A minibinder for Pyrococcus furiosus methylated-DNA–protein-cysteine methyltransferase

This site on the Pyrococcus furiosus methylated-DNA–protein-cysteine methyltransferase posed a problem of mixed chemistry. A helix rich in charged and polar side chains lay beside strands bearing hydrophobic ones, so a binder had to cover nonpolar surface without leaving buried polar groups unpaired. Binding was never measured, and all structures and outcomes here were computed.

Target sequence: MILEVRKFQVKNKAVYIGTLSEDKIFGIIFSIDEPEVIRHRIPTLINFLEKRLNKKLEIKEGNSGFSDVVFKTLIGKISNEEAAEFIEVSYLTKFERKLYIYLVENVKRGEVITYGELAKILNTSSRAVGAAVKRNPYPIIVPCHRVIGRKNPYLYTPKPEYKKFLLEVEGWTS

Starting binder, 65 residues: MTMKELLELVKEAYKNNDRDRIIELWRMVVKDYYESEKTPEFMKDEKEAVRIVLKFYGIPGLKLD

Backbone model:
Amino acid sequence: MILEVRKFQVKNKAVYIGTLSEDKIFGIIFSIDEPEVIRHRIPTLINFLEKRLNKKLEIKEGNSGFSDVVFKTLIGKISNEEAAEFIEVSYLTKFERKLYIYLVENVKRGEVITYGELAKILNTSSRAVGAAVKRNPYPIIVPCHRVIGRKNPYLYTPKPEYKKFLLEVEGWTS
Amino acid sequence: MTMKELLELVKEAYKNNDRDRIIELWRMVVKDYYESEKTPEFMKDEKEAVRIVLKFYGIPGLKLD
């Protein structure tokens, strides 16, 4: 499995994008002005994938080109639907796949949806939606940053400033 | 637990090739990074812990230029 990490300038921020991939993207990590966040998230992403795939992964640093797909999605040069063709979804649960496909297809750049609205659509609880959003292995491509709390847009968000940046790049402000 | 104590446990887990222990300790290293004052001594120990864990996963020289 190839780890590619690249730095991009988006507005006045340094955006670091990392991908773990084979023929498709298995997982994405990113950071904004904080290169140490990439280093902190790589072992956690590897462990997540090893549990889902039920095997030890052999990691090699390289140039896959998939970080450019994520970058183009971030800046709106390709759609989330176009980018979703590049992600590996075979290890997802049925619920995760249903939720992530819904977001890719129905919540466009510059739009948002609440956890409650999404829970109603998927016939599930807001807690279940929140958990699946938090564990999204394809940030930016699967636009979980567009899922917001009705009173607190950053509900269930470990790094609210990253979500704020992604939404602002897309032209949404609370 | 201090970052120095975490580093010593990471070294032991690496020596023992203990993958489950490595990820357990890693979560503590990451948590401590965000909760602690970043003195020069802390940062030295944190960087070494990061280096060892990345090396364990086969990516020892990750650069972000």
């Amino acid at each position: 499995m190839i780890l590619e990490v690249r730095k991009f300038q988006v507005k006045n921020k340094a955006v670091y994008i990392g991908t773990l991939s084979e023929d498709k993207i298995f997982g994405i990590i990113f950071s904004i002005d904080e290169p140490e966040v990439i280093r902190h998230r790589i072992p956690t992403l590897i462990n997540f994938l090893e549990k889902r795939l039920n095997k030890k992964l052999e990691i090699k640093e390289g140039n896959s080109g998939f970080s450019d797909v994520v970058f183009k999605t971030l800046i709106g040069k390709i759609s989330n639907e176009e980018a979703a063709e590049f992600i590996e979804v075979s290890y997802l649960t049925k619920f995760e796949r249903k939720l992530y496909i819904y977001l890719v297809e129905n919540v466009k750049r510059g739009e948002v949806i609440t956890y409650g609205e999404l829970a109603k659509i998927l016939n599930t609880s807001s807690r279940a939606v929140g958990a699946a959003v938090k564990r999204n292995p394809y940030p930016i491509i699967v636009p979980c940053h567009r899922v917001i709390g009705r009173k607190n847009p950053y509900l269930y968000t470990p790094k609210p400033e990253y979500k704020k940046f992604l939404l602002e790049v897309e032209g949404w402000t609370s | 637990m201090t970052m120095k104590e975490l580093l010593e446990l990471v070294k032991e887990a690496y020596k023992n090739n203990d993958r489950d222990r490595i990820i357990e300790l890693w979560r503590m290293v990451v948590k401590d990074y965000y909760e602690s004052e970043k003195t020069p001594e802390f940062m030295k120990d944190e960087k070494e812990a990061v280096r060892i864990v990345l090396k364990f996963y086969g990516i020892p020289g990750l650069k972000l230029d």

In trial 1, changing binder Trp26 to His, Arg27 to Lys and Asp32 to Ala was predicted to help binding. All three lay in helix 2. His26 kept tryptophan's hydrogen bond to the backbone of target His40 and its packing against His40 and Pro43, using a smaller ring. Arg27 had only grazed target Asn47, and neither Lys27 nor either residue at position 32 made a lasting contact. The contacts did not explain the gain, and all three mutations were carried forward.

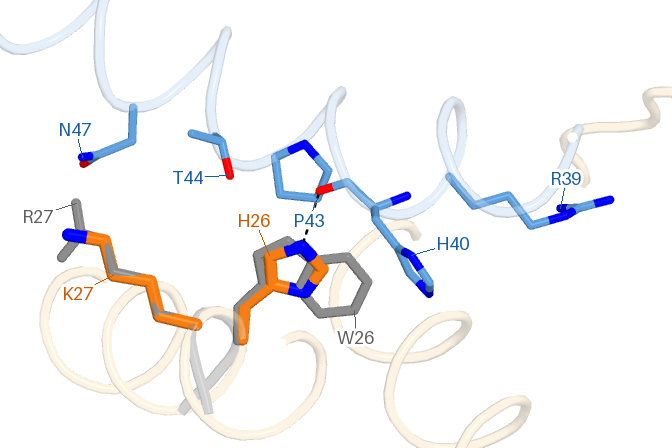
Trp26 to His and Arg27 to Lys near target His40, Pro43 and Asn47, with old side chains gray, new ones orange and target residues blue. In every panel, a dashed line is a polar contact in that particular model; the text follows the consensus of the predictions, so the two can differ.

Under trial 2's mutations, His26 to Ile and Val50 to Ser, predicted affinity fell far below that of the best design so far. No reliable binding arrangement emerged. Isoleucine could not supply the side-chain hydrogen bond to target His40, and serine offered less nonpolar surface where Val50, in helix 3, had rested against target Arg39. Either loss may have mattered.

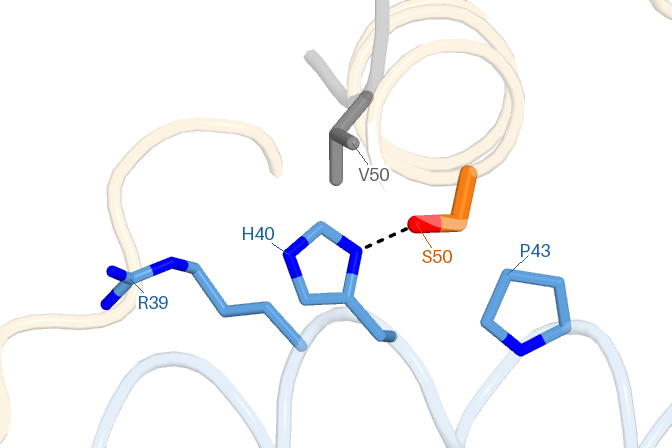
Val50 to Ser, with target Arg39, His40 and Pro43.

With His26 to Trp and Gly61 to Lys in trial 3, affinity was expected to decrease. Tryptophan kept histidine's contacts, adding packing against target Arg39 and a hydrogen bond to Thr44, while loop position 61 only brushed target Glu61 before and after. The added contacts did not account for the decline. Together with trial 1, this suggested a preference for histidine, although neither trial isolated it.

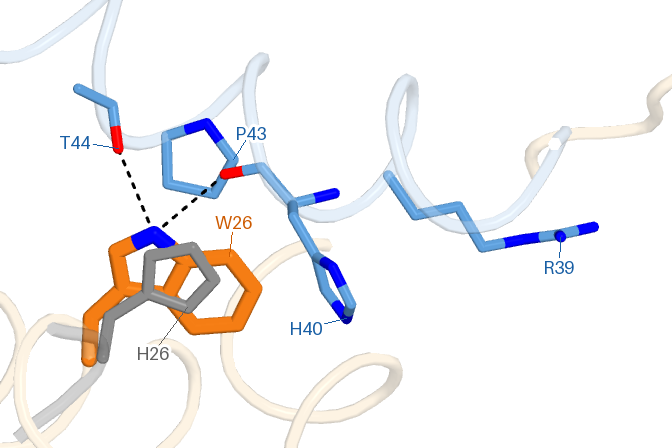
His26 to Trp, with target Arg39, His40, Pro43 and Thr44.

In trial 4, changing His26 to Thr, Tyr34 to Gln and Val50 to Leu hurt modelled binding severely, leaving the binder's placement uncertain. Tyr34 had only skimmed the target. Threonine may have been too short to reach the backbone of target His40, or leucine too bulky beside target Arg39.

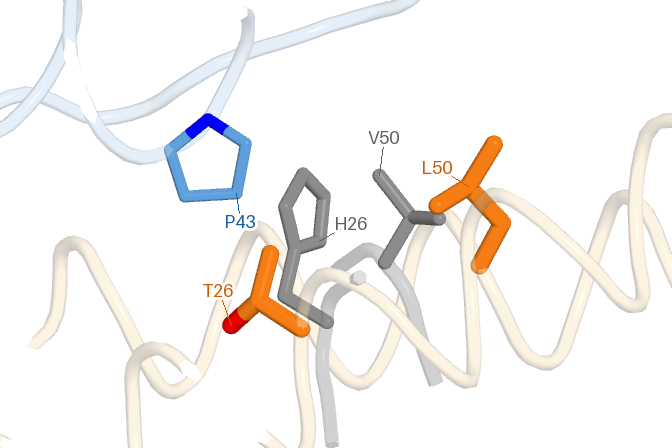
His26 to Thr and Val50 to Leu, with target Pro43.

Under Arg19 to Tyr and Tyr57 to Lys in trial 5, computed affinity went down. In helix 2, Tyr19 replaced arginine's salt bridge to target Glu50 with a hydrogen bond and packing. In helix 3, Lys57 formed its own salt bridge to Glu50, hydrogen-bonded to target Asn47 and still touched Ile46, but lost tyrosine's contact with Pro43. The new polar contacts apparently did not repay what was given up.

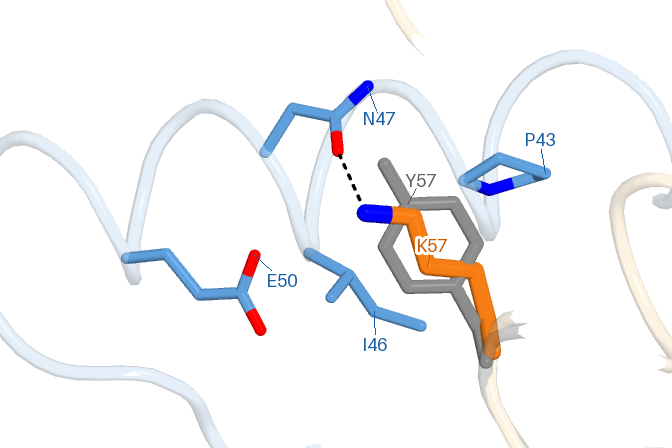
Tyr57 to Lys, with target Pro43, Ile46, Asn47 and Glu50.

With Leu64 to Tyr in trial 6, affinity was expected to decrease slightly. Leucine, in the binder's terminal loop, had nestled among target Val5, Tyr16, Pro35, Ile38 and Arg39. Tyrosine lay against Pro35, Glu36 and Arg39 and no longer engaged the strands, suggesting that its larger ring fitted that hydrophobic patch less well.

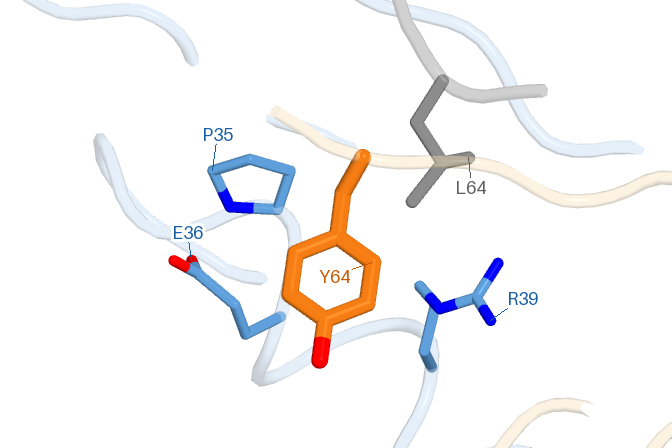
Leu64 to Tyr, with target Pro35, Glu36 and Arg39.

In trial 7, the Tyr57 to Met change was predicted to help binding slightly, and it was kept. Methionine covered target Pro43 and Ile46, just as tyrosine had. Its flexible, nonpolar side chain may have followed that surface a little better, though the contacts alone did not show why.

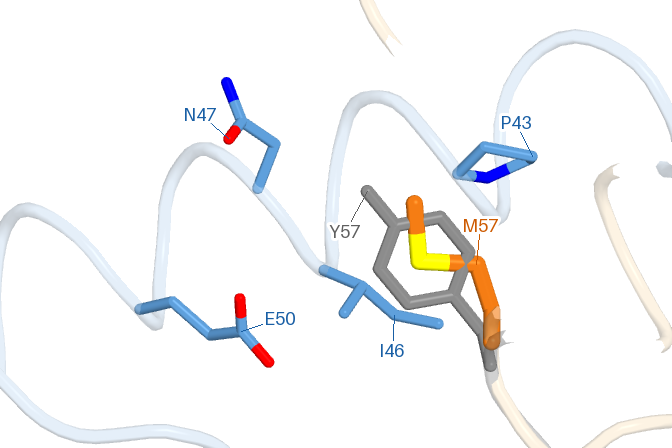
Tyr57 to Met, with target Pro43, Ile46, Asn47 and Glu50.

Under Arg19 to Leu in trial 8, predicted affinity dropped sharply, and the complex could not be modelled with confidence. Leucine had no charge with which to replace arginine's salt bridge to target Glu50. Since the mutation came alone, it pointed to that pairing as an anchor. Tyrosine's hydrogen bond to Glu50, or the bridge from Lys57, may have softened the loss in trial 5.

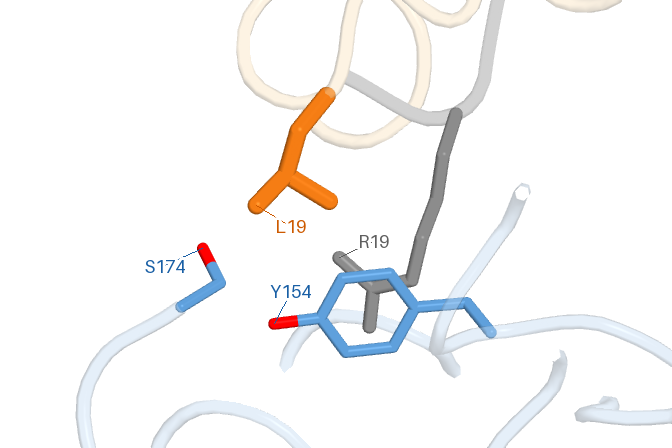
Arg19 to Leu, with target Tyr154 and Ser174.

With His26 to Phe, Val30 to Leu and Leu62 to Asp in trial 9, affinity was expected to decrease greatly. The binder found no convincing position. Phenylalanine lacked histidine's hydrogen-bond donor, leucine added bulk where Val30 had met target His40, and aspartate put a charge where Leu62 had lightly touched target Leu3, Val5, Ile42 and the acidic Glu61. Any of these could have contributed.

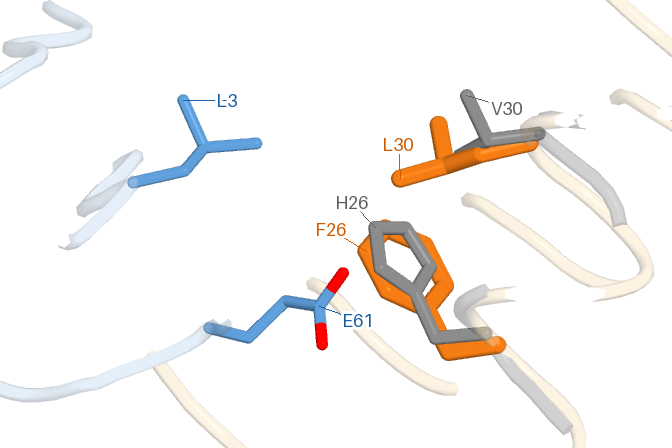
His26 to Phe and Val30 to Leu, with target Leu3 and Glu61.

In trial 10, the Val50 to Gln change hurt predicted binding. Glutamine traded valine's packing against target Arg39 for a hydrogen bond to His40, and binder Tyr33 and Tyr34 also gained hydrogen bonds. A compact nonpolar group beside the arginine seemed to be worth more, perhaps because polar groups must shed water before pairing.

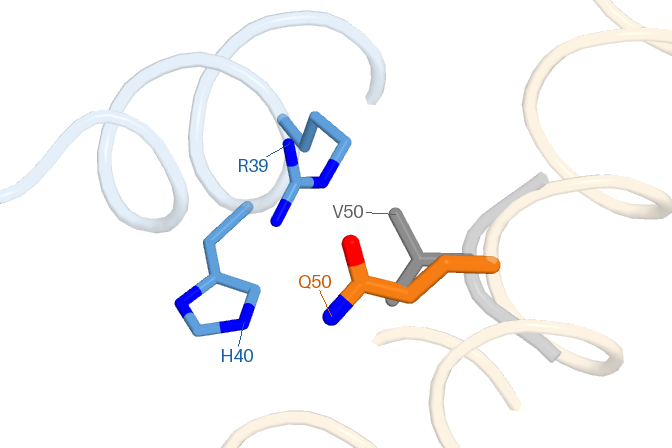
Val50 to Gln, with target Arg39 and His40.

Under Arg19 to Ser, His26 to Phe and Tyr34 to Met in trial 11, computed affinity went down steeply, with no trustworthy complex to inspect. The mutations removed the side chains that had bridged to target Glu50, hydrogen-bonded to the His40 backbone and leaned on Lys159. Given trial 8, losing Arg19 might have been enough.

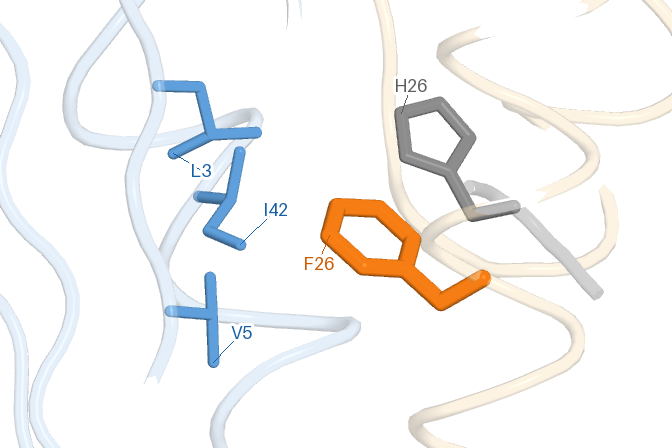
His26 to Phe, with target Leu3, Val5 and Ile42.

With binder Ile59 to Val in trial 12, affinity was expected to stay about the same. This loop residue exchanged contacts with target Leu3, Ile59 and Glu61 on the strands for one with Ile42 on the helix. Either branched side chain appeared able to find a hydrophobic partner, and the best design so far kept isoleucine.

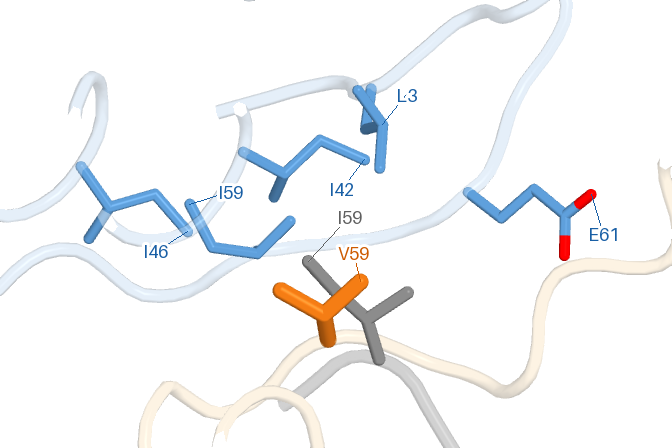
Binder Ile59 to Val, with target Leu3, Ile42, Ile59 and Glu61.

In trial 13, changing binder Asp45 to Asn and Glu46 to Tyr was predicted to help binding, and both helix 3 mutations were carried forward. Tyr46 preserved glutamate's hydrogen bond to target His40, while also packing against Glu36 and hydrogen-bonding to its backbone. Position 45 made no stable contact in either form. Tyrosine's reach offered a plausible explanation, as did less negative charge near Glu36, but the mutations were not tested separately.

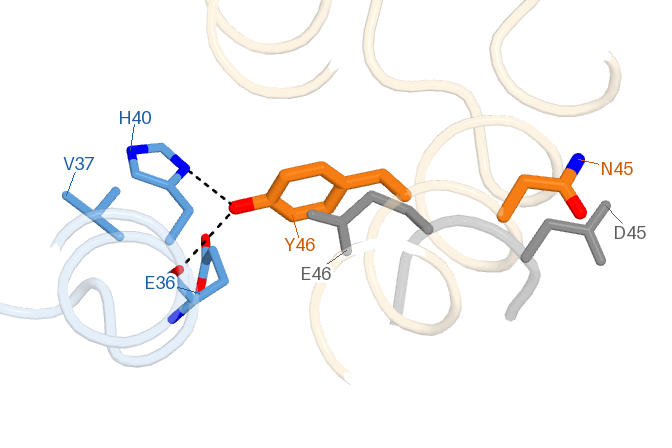
Glu46 to Tyr and Asp45 to Asn, with target Glu36, Val37 and His40.

Under Lys27 to Tyr, Tyr34 to Gln and Leu64 to Ile in trial 14, predicted affinity held roughly steady. Tyr27 removed a positive charge near target Lys51 but made no firm contact. Gln34 gave up tyrosine's hydrogen bond to target His40 and its packing against His40 and Lys159. Ile64 retained target Val5, Tyr16 and Arg39 but lost Pro35. The effects may have been small or may have cancelled, and none of these mutations was kept.

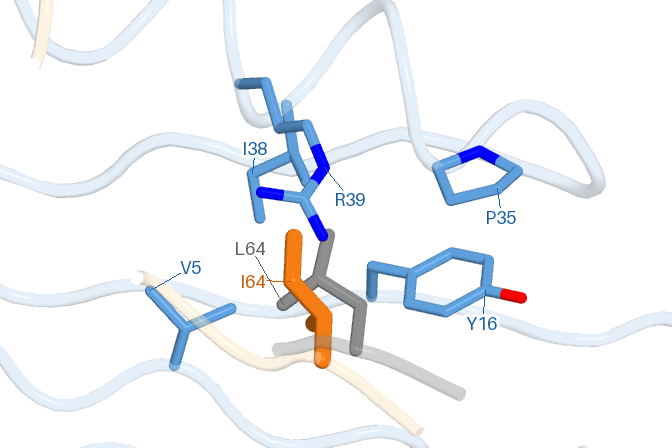
Leu64 to Ile, with target Val5, Tyr16, Pro35 and Arg39.

The best design overall came from trial 13 and was predicted to bind far better than the start. It carried Trp26 to His, Arg27 to Lys, Asp32 to Ala, Asp45 to Asn, Glu46 to Tyr and Tyr57 to Met.

Final sequence: MTMKELLELVKEAYKNNDRDRIIELHKMVVKAYYESEKTPEFMKNYKEAVRIVLKFMGIPGLKLD

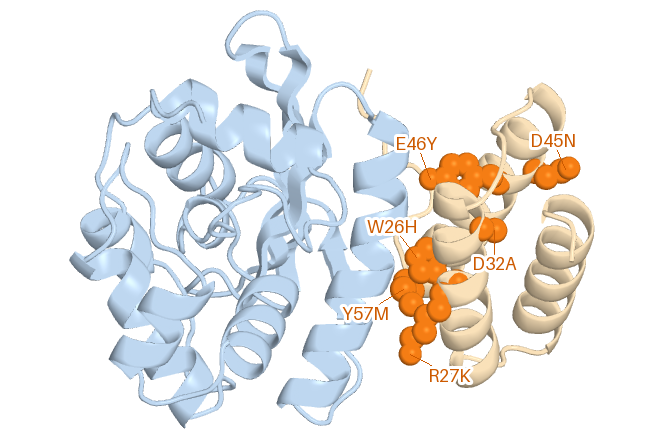
The final complex, with the target pale blue, the binder pale orange and side chains that differ from the start as orange spheres.

The predictions favored a binder with polar anchors along the target helix: arginine at position 19 for target Glu50, and a hydrogen-bonding ring at 26, probably best as histidine, for the His40 backbone. Tyrosine at 46, introduced with asparagine at 45, linked target Glu36 and His40. Around these anchors they favored modestly sized nonpolar side chains: valine at 50 against target Arg39, methionine at 57 over Pro43 and Ile46, isoleucine or valine at 59, and leucine or perhaps isoleucine at 64 against Val5 and Tyr16. They argued against leucine at 19, glutamine at 50 and, mildly, tyrosine at 64. Designs with isoleucine, threonine or phenylalanine at 26 also fared badly, though always alongside other mutations. Extra hydrogen bonds were no assurance of better predicted binding, particularly when they displaced nonpolar packing.